# Antibody Fv design against a NifQ family protein

The target is a NifQ family protein from Alphaproteobacteria: MQPPKPDPAPLGDLRADLGAILLHALAERAQGRGRLTDLLGLEGKSLARLGERWFPGLALPDLDAPLAAVPEDQAAITLMIRWRGGANSEESFWLAHILARRSMEARHLWEDLGLPDRPALGRLIAREFPRLAAANSRNMRWKRFFYRQICSETGATMCLSPNCEDCPEKTVCFAPEA

The starting Fv, numbered sequentially along each chain: VH: EVQLQQSGPVLVKPGASVKISCKASGYNFTFNMIHWVRQSNGKSLEWIGRIFPHDGKISYKHNFKDKASLTVDKSSSTAYMELHSLTSEDSAVYYCARDYLNYWGQGTTLTVSS VL: QAVVTQESALTTSPGETVTLTCRSSTGAIADPNLVNWVQEKPDHLFTGLIAGTKFRLPGVPARFSGSLIGDKAALTITGAQTEDEAIYFCALDTDDTTVFGGGTKLTVL

Folding the sequences together gives this model.
Amino acid sequence: MQPPKPDPAPLGDLRADLGAILLHALAERAQGRGRLTDLLGLEGKSLARLGERWFPGLALPDLDAPLAAVPEDQAAITLMIRWRGGANSEESFWLAHILARRSMEARHLWEDLGLPDRPALGRLIAREFPRLAAANSRNMRWKRFFYRQICSETGATMCLSPNCEDCPEKTVCFAPEA
Amino acid sequence: EVQLQQSGPVLVKPGASVKISCKASGYNFTFNMIHWVRQSNGKSLEWIGRIFPHDGKISYKHNFKDKASLTVDKSSSTAYMELHSLTSEDSAVYYCARDYLNYWGQGTTLTVSS
Amino acid sequence: QAVVTQESALTTSPGETVTLTCRSSTGAIADPNLVNWVQEKPDHLFTGLIAGTKFRLPGVPARFSGSLIGDKAALTITGAQTEDEAIYFCALDTDDTTVFGGGTKLTVL
């Protein structure tokens, strides 16, 4: 078995994270898993601005496609990250939407973002949302932390347990209907 | 049921300090900001500041940063606002409000009179 | 030194759609700005309706919606009810501080 390739040459931490996220979403798009806007939870104009600022010259697909309506949980996580994250930049706005959208997937959040490992997700959040990182004082896995924060705001209908701290089946509670 | 229960009305003389309490119940106090807002003479609302209980970080409106001091006691789920060097212009109803401004306390009437 | 401006008063009738607006003196209200909407009913009963510009808070009737229209934030009541007669404040969050508008008195006749 060949050893894994070394990491690419260092870029800015944010550019590297956005690049990994974008490449992963483009790969899912190529597999027919959805439009780029829907996979990232970003309107076409936001995605266009992200591309222009961080990846100039890259032609991104789906920029004129409407964004599909989002689940209540996705909207609640987006609001929570934006309101509590301690950042108010366009980049934090884009990342809040991306983090919320990728939290709707079934695997580990770092995997569904296309990041190389769990510590990479931790560094992204600590850097871009320092107040949110401070609030996760028990160092929970990030997707679990997000769902616990929104449980009281979306009510027990999004969780089968009346106590959000005791909700054992998050994937089942928040799975989209077939 | 989410409740924010504030301390009772206060009558003080100019120059005094007062500490208003806001006891929270029915939700996770640590993960929700508490805002402080005042309403003078039934007029518009003035935002004073907010505190994040999980790390104690505070944001003040500029004109209140020397007037107000915000604290929390996580063990009792209680937020406090101390108001300093009171004048008659500080007479108002003072409210605490949760995080998204979704739930509000009943208000604390402060009267500063010589 | 943002000043947040709202209509001082609006009148509507039951069943009508009415839109309240929120404007900033420092420029257009747009992403990533956050706007909250708060309702004041008689005897100083304050309740949040909308957070983060568009998110309808739990327990708030579906007739309330938040949006951005042009350079302004907007609260729309689709099919106003007599119990919607109240004062409505917008709160604009920028630079880790919040500025309230002057409030709109909505009359439902």

All structures and outcomes here are computed predictions, and none comes from an assay.

## CDR-L3, CDR-H2 and CDR-L1

Trial 1, VL D93->Q + D96->Y, gives a large predicted loss. Q93 still rests against target W83, but Y96 gives up the aspartate's salt bridge to target R131 and only grazes K5, P6 and N88. VH M33 also loses W83. Removing the charge partner of R131 is a plausible cause, though the two replacements are not separated here.

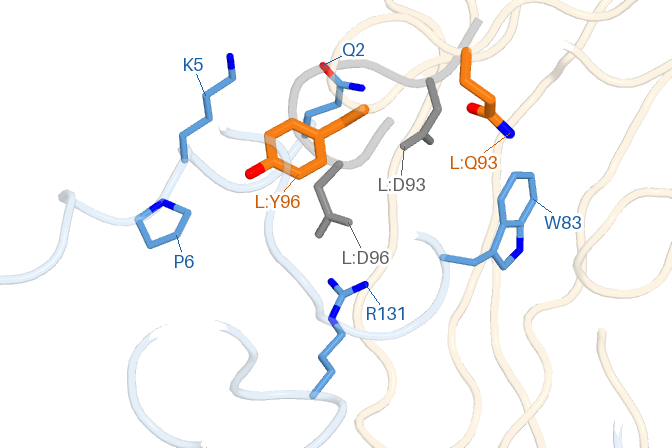
VL D93->Q + D96->Y with target W83, R131, K5 and P6, old side chains in gray, new ones in orange and target residues in blue. The close-ups each come from a single predicted structure, whose polar contacts are dashed; some don't hold up in repeat predictions, and the text doesn't count them.

Trial 2, VH F52->Y, is favored by the calculation. The ring stays against target R131 and now also reaches A135, while VH K57 no longer sits close to the like charge of R131. Tyrosine probably suits this spot because it keeps a flat face for the arginine and adds a polar tip. This becomes the working design.

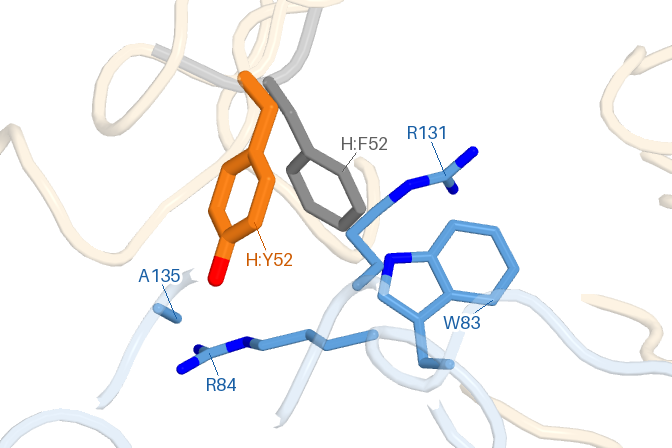
VH F52->Y with target R131 and A135.

In trial 3, VL D31->F + D96->E is strongly disfavored. D31 lay against target F93, and D96 paired with R131. Glutamate keeps the charge and phenylalanine might seem a good neighbor for F93, yet the model cannot place the variant reliably, so neither replacement can be singled out.

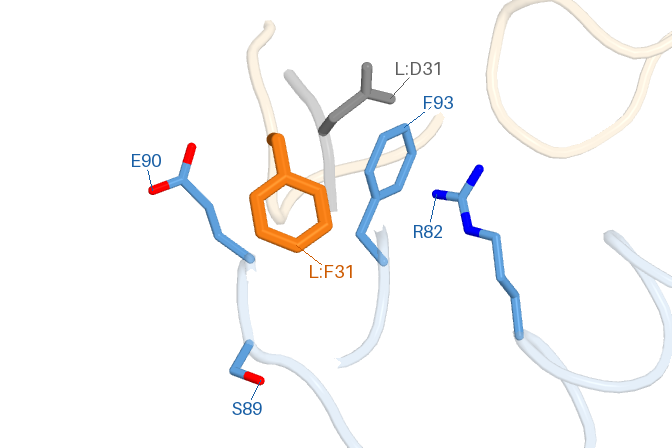
VL D31->F with target R82, S89, E90 and F93.

Trial 4 combines VH Y52->T + VL N36->R, for a large predicted loss. Threonine removes the ring lying on target R131 and A135, and arginine puts a long, charged side chain where a compact asparagine met target W83. Either could be disruptive, but the binding mode is too uncertain to tell.

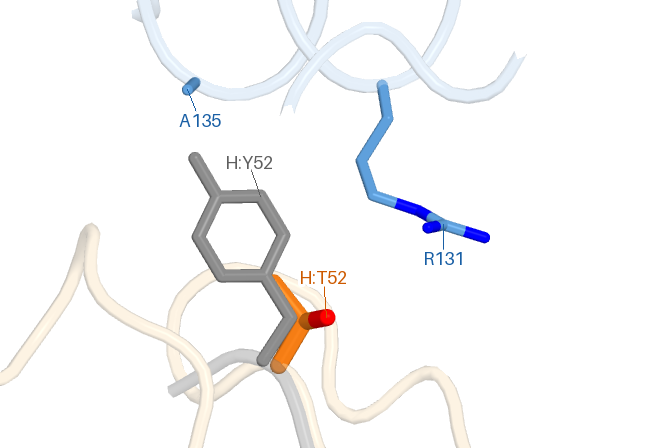
VH Y52->T, laid onto the earlier design's pose, with target R131 and A135.

## The VL loops and the heavy-chain aromatics

Trial 5, VL T94->L, leaves the prediction essentially unchanged. Neither side chain has a lasting contact with the target, so the added hydrophobic surface apparently has nothing to cover. VL P58 loses its contact with target E153 at no evident cost. The working design keeps T94.

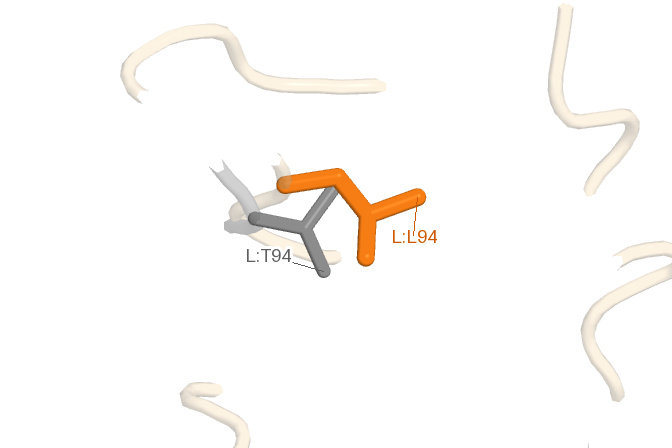
VL T94->L, with no target residue close enough to be drawn.

With VL F55->M, trial 6 produces a large predicted loss. F55 in CDR-L2 covers a hydrophobic helical patch of target A75, A76 and L79. Methionine keeps A76 and L79 but misses A75, while VL N36 comes off target W83 and VL A51 off L79. A flexible chain seems a poor substitute for a broad, rigid ring.

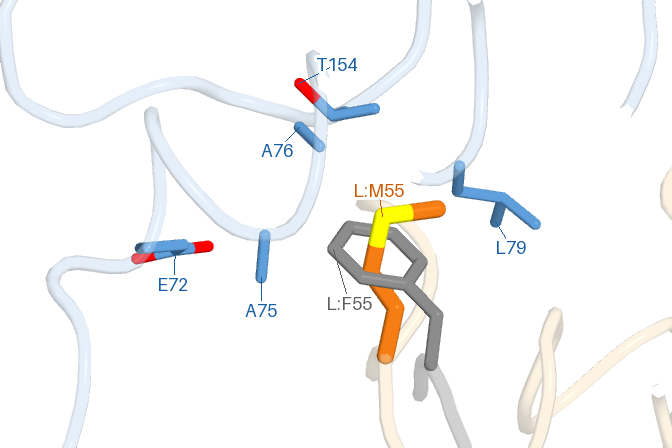
VL F55->M with target A75, A76 and L79.

The calculation strongly disfavors trial 7, VH Y52->Q + Y100->F. Y52 lay on target R131 and A135, and Y100 in CDR-H3 on L79, W83 and E153. The variant lacks the ring at 52 and the hydroxyl at 100, and has no dependable predicted pose. Which omission matters more remains open.

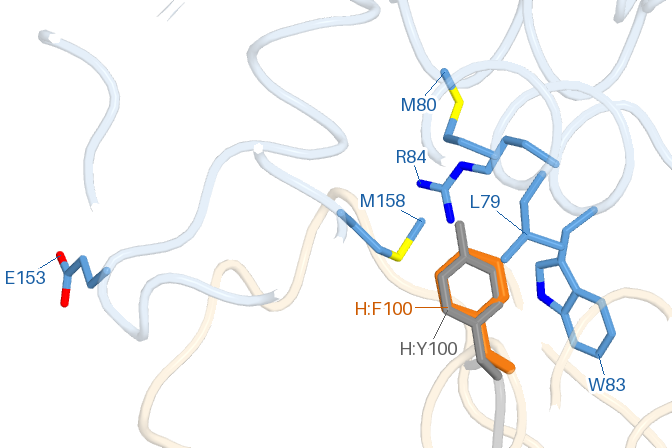
VH Y100->F with target L79, W83 and E153.

Trial 8, VL F55->L, is a large predicted loss. Of the ring's patch, leucine reaches only target A76, and VL N36 and A51 again lose their contacts. A new salt bridge between VH D55 and target R131 does not compensate. Together with methionine, this suggests that the patch needs the ring's shape as well as hydrophobicity.

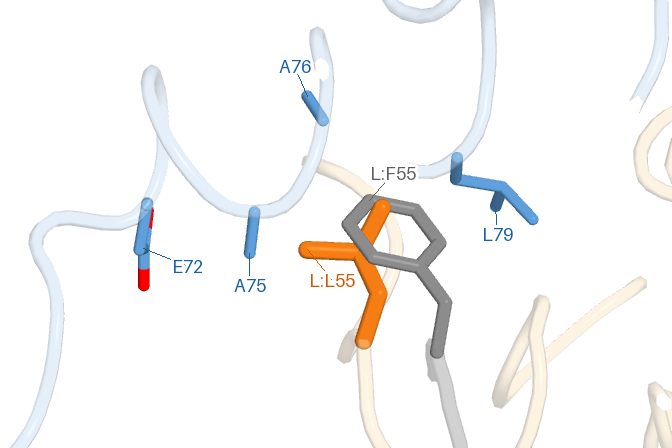
VL F55->L with target A75, A76 and L79.

Trial 9 makes VL D93->Q alone, and the calculation disfavors it. Aspartate sits against target W83, whereas the longer, neutral glutamine only brushes it, suggesting a poorer fit. The larger loss in trial 1 hints that D96->Y added a cost, although that trial had F52 in VH.

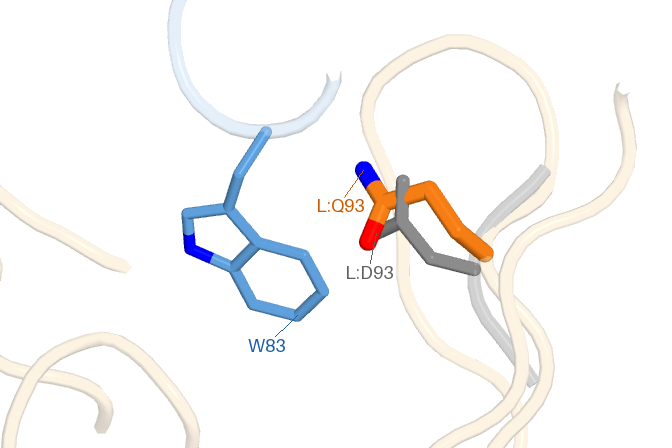
VL D93->Q with target W83.

## The rim: CDR-H2, CDR-L1 and CDR-H1

In trial 10, VH H54->K brings a large predicted loss. Histidine hydrogen-bonds to the backbone of target A134 and lies against A134 and A135. With lysine, the complex cannot be modelled with confidence. A compact polar ring may fit these small residues better than a flexible cation, especially with target R131 nearby.

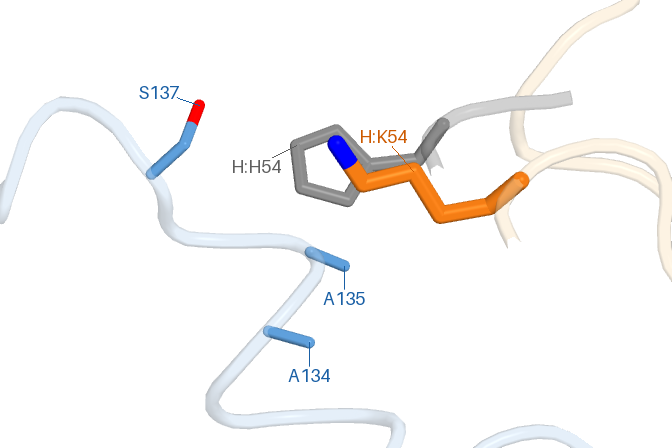
VH H54->K with target A134 and A135.

Trial 11, VL D31->E + P32->M, yields a predicted gain. M32 keeps the proline's backbone hydrogen bond to target R82 and its contacts with S89 and F93, and extends to E90. E31 stays on F93 and adds a backbone hydrogen bond to R82, though it approaches the like charge of target E43. Broader coverage may explain the gain, which this trial cannot assign to either replacement. Both join VH Y52 in the working design.

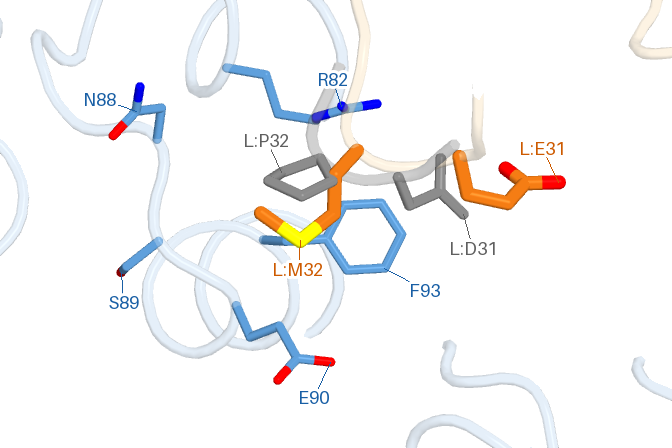
VL D31->E + P32->M with target R82, S89, E90 and F93.

Trial 12, VH F31->Y, is neutral in the calculation. F31 makes a backbone hydrogen bond to target R84 and touches Q149, whereas tyrosine loses both and settles against A135. The exchange appears to balance out, and F31 stays.

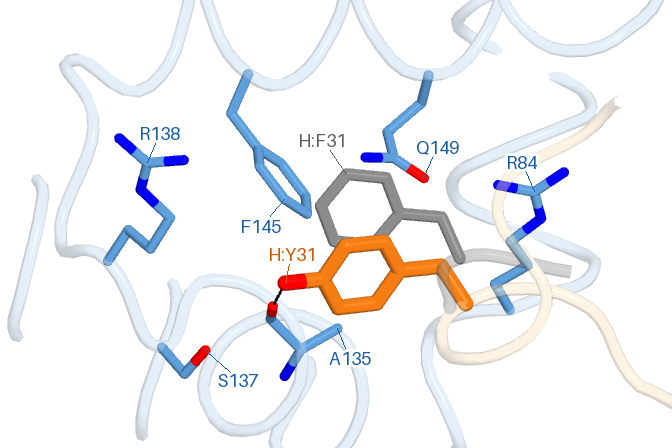
VH F31->Y with target R84, A135 and Q149.

Trial 13, VH F31->N + D55->F, is disfavored by the calculation. N31 retains the contacts with target R84 and Q149. F55 sits against target A134, which the aspartate scarcely reached, but VH H54 loses A134 and VL M32 loses F93. New hydrogen bonds to target W83 and R82 do not offset the change. The new ring may crowd H54, though the missing ring at 31 could also matter.

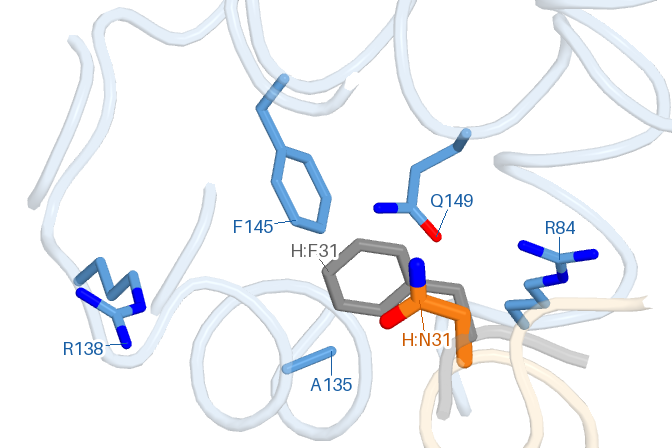
VH F31->N with target R84, F145 and Q149.

Trial 14 reverts VL E31->D, with no appreciable predicted change. Aspartate keeps the contacts with target R82 and F93, remains near E43 and adds a salt bridge to K45. Since the starting residue does about as well here, M32 probably supplies most of the gain in trial 11. The working design retains E31.

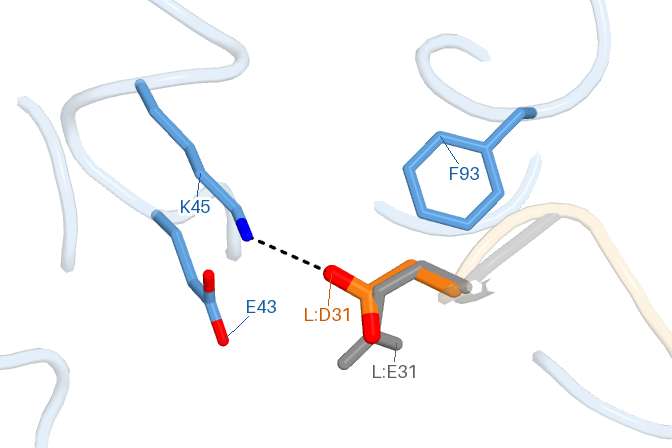
VL E31->D with target E43, K45 and F93.

For trial 15, VL E31->Q, the prediction stays level. Glutamine turns the like-charge approach to target E43 into a hydrogen bond while keeping R82 and F93. That looks like better chemistry, but the repulsion may cost little to begin with, as is common at an exposed edge. It is not carried forward.

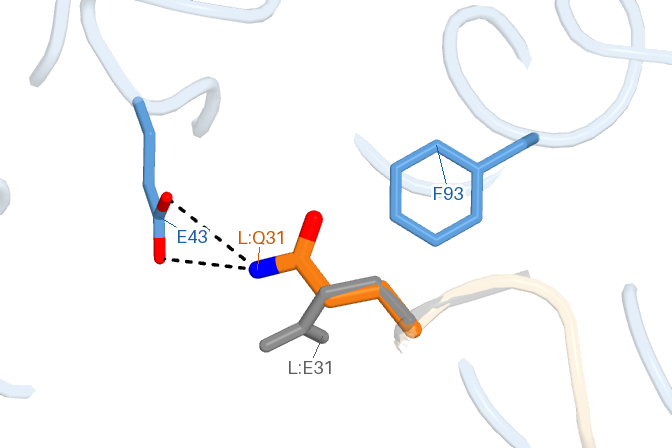
VL E31->Q with target E43 and F93.

Trial 16, VH N32->D + VL E31->D, gives neither a predicted gain nor a loss. VL D31 keeps the glutamate's contacts. VH D32 converts a hydrogen bond with target R84 into a salt bridge, but also sits near target E153, and VH R98 comes close to R84. Attraction and repulsion may cancel, and the working design is unchanged.

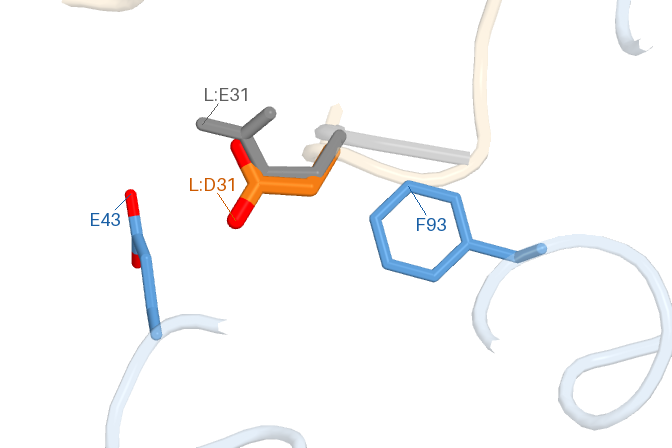
VL E31->D with target E43 and F93.

## The interface as a whole

The best design carries VH F52->Y and VL D31->E + P32->M. It is a large predicted gain over the start, with a confidently modelled interface: VH: EVQLQQSGPVLVKPGASVKISCKASGYNFTFNMIHWVRQSNGKSLEWIGRIYPHDGKISYKHNFKDKASLTVDKSSSTAYMELHSLTSEDSAVYYCARDYLNYWGQGTTLTVSS VL: QAVVTQESALTTSPGETVTLTCRSSTGAIAEMNLVNWVQEKPDHLFTGLIAGTKFRLPGVPARFSGSLIGDKAALTITGAQTEDEAIYFCALDTDDTTVFGGGTKLTVL

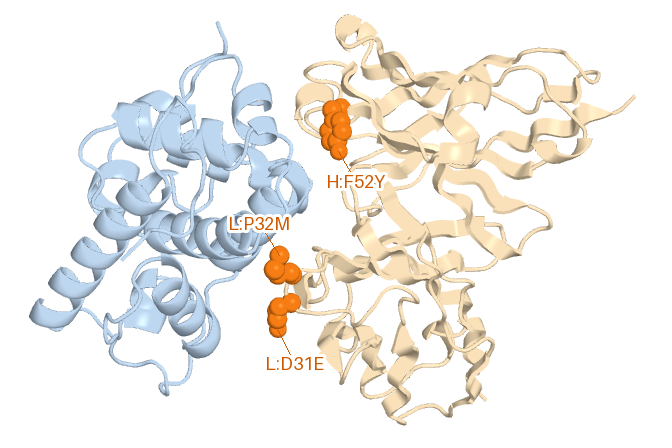
The whole final complex, target in pale blue and binder in pale orange, with side chains that differ from the start as orange spheres.

In the model, target W83 is central, surrounded by VH M33, D99 and Y100 and VL L34, N36 and D93. Target R84 pairs with VH D99, and target E153 with VH R98 and N102. Of these binder positions, only VL 93 is tested alone, and there the calculation prefers aspartate to glutamine.

Around that center, the predictions favor rings on the target's helices: phenylalanine at VL 55 over A75, A76 and L79, histidine at VH 54 against A134 and A135, and tyrosine at VH 52, which in the final model both lies on R131 and hydrogen-bonds to it. They also favor methionine at VL 32 across target S89, E90 and F93, and are consistent with keeping VL D96 as the charge partner of R131. VL 31 tolerates D, E or Q, and VH 31 takes F or Y.

The predictions argue against methionine or leucine at VL 55 and lysine at VH 54. Replacing VH Y52 with a non-aromatic residue also looks risky, though it is only tried alongside other replacements. Extra salt bridges at the rim and added bulk at VL 94 bring no predicted benefit.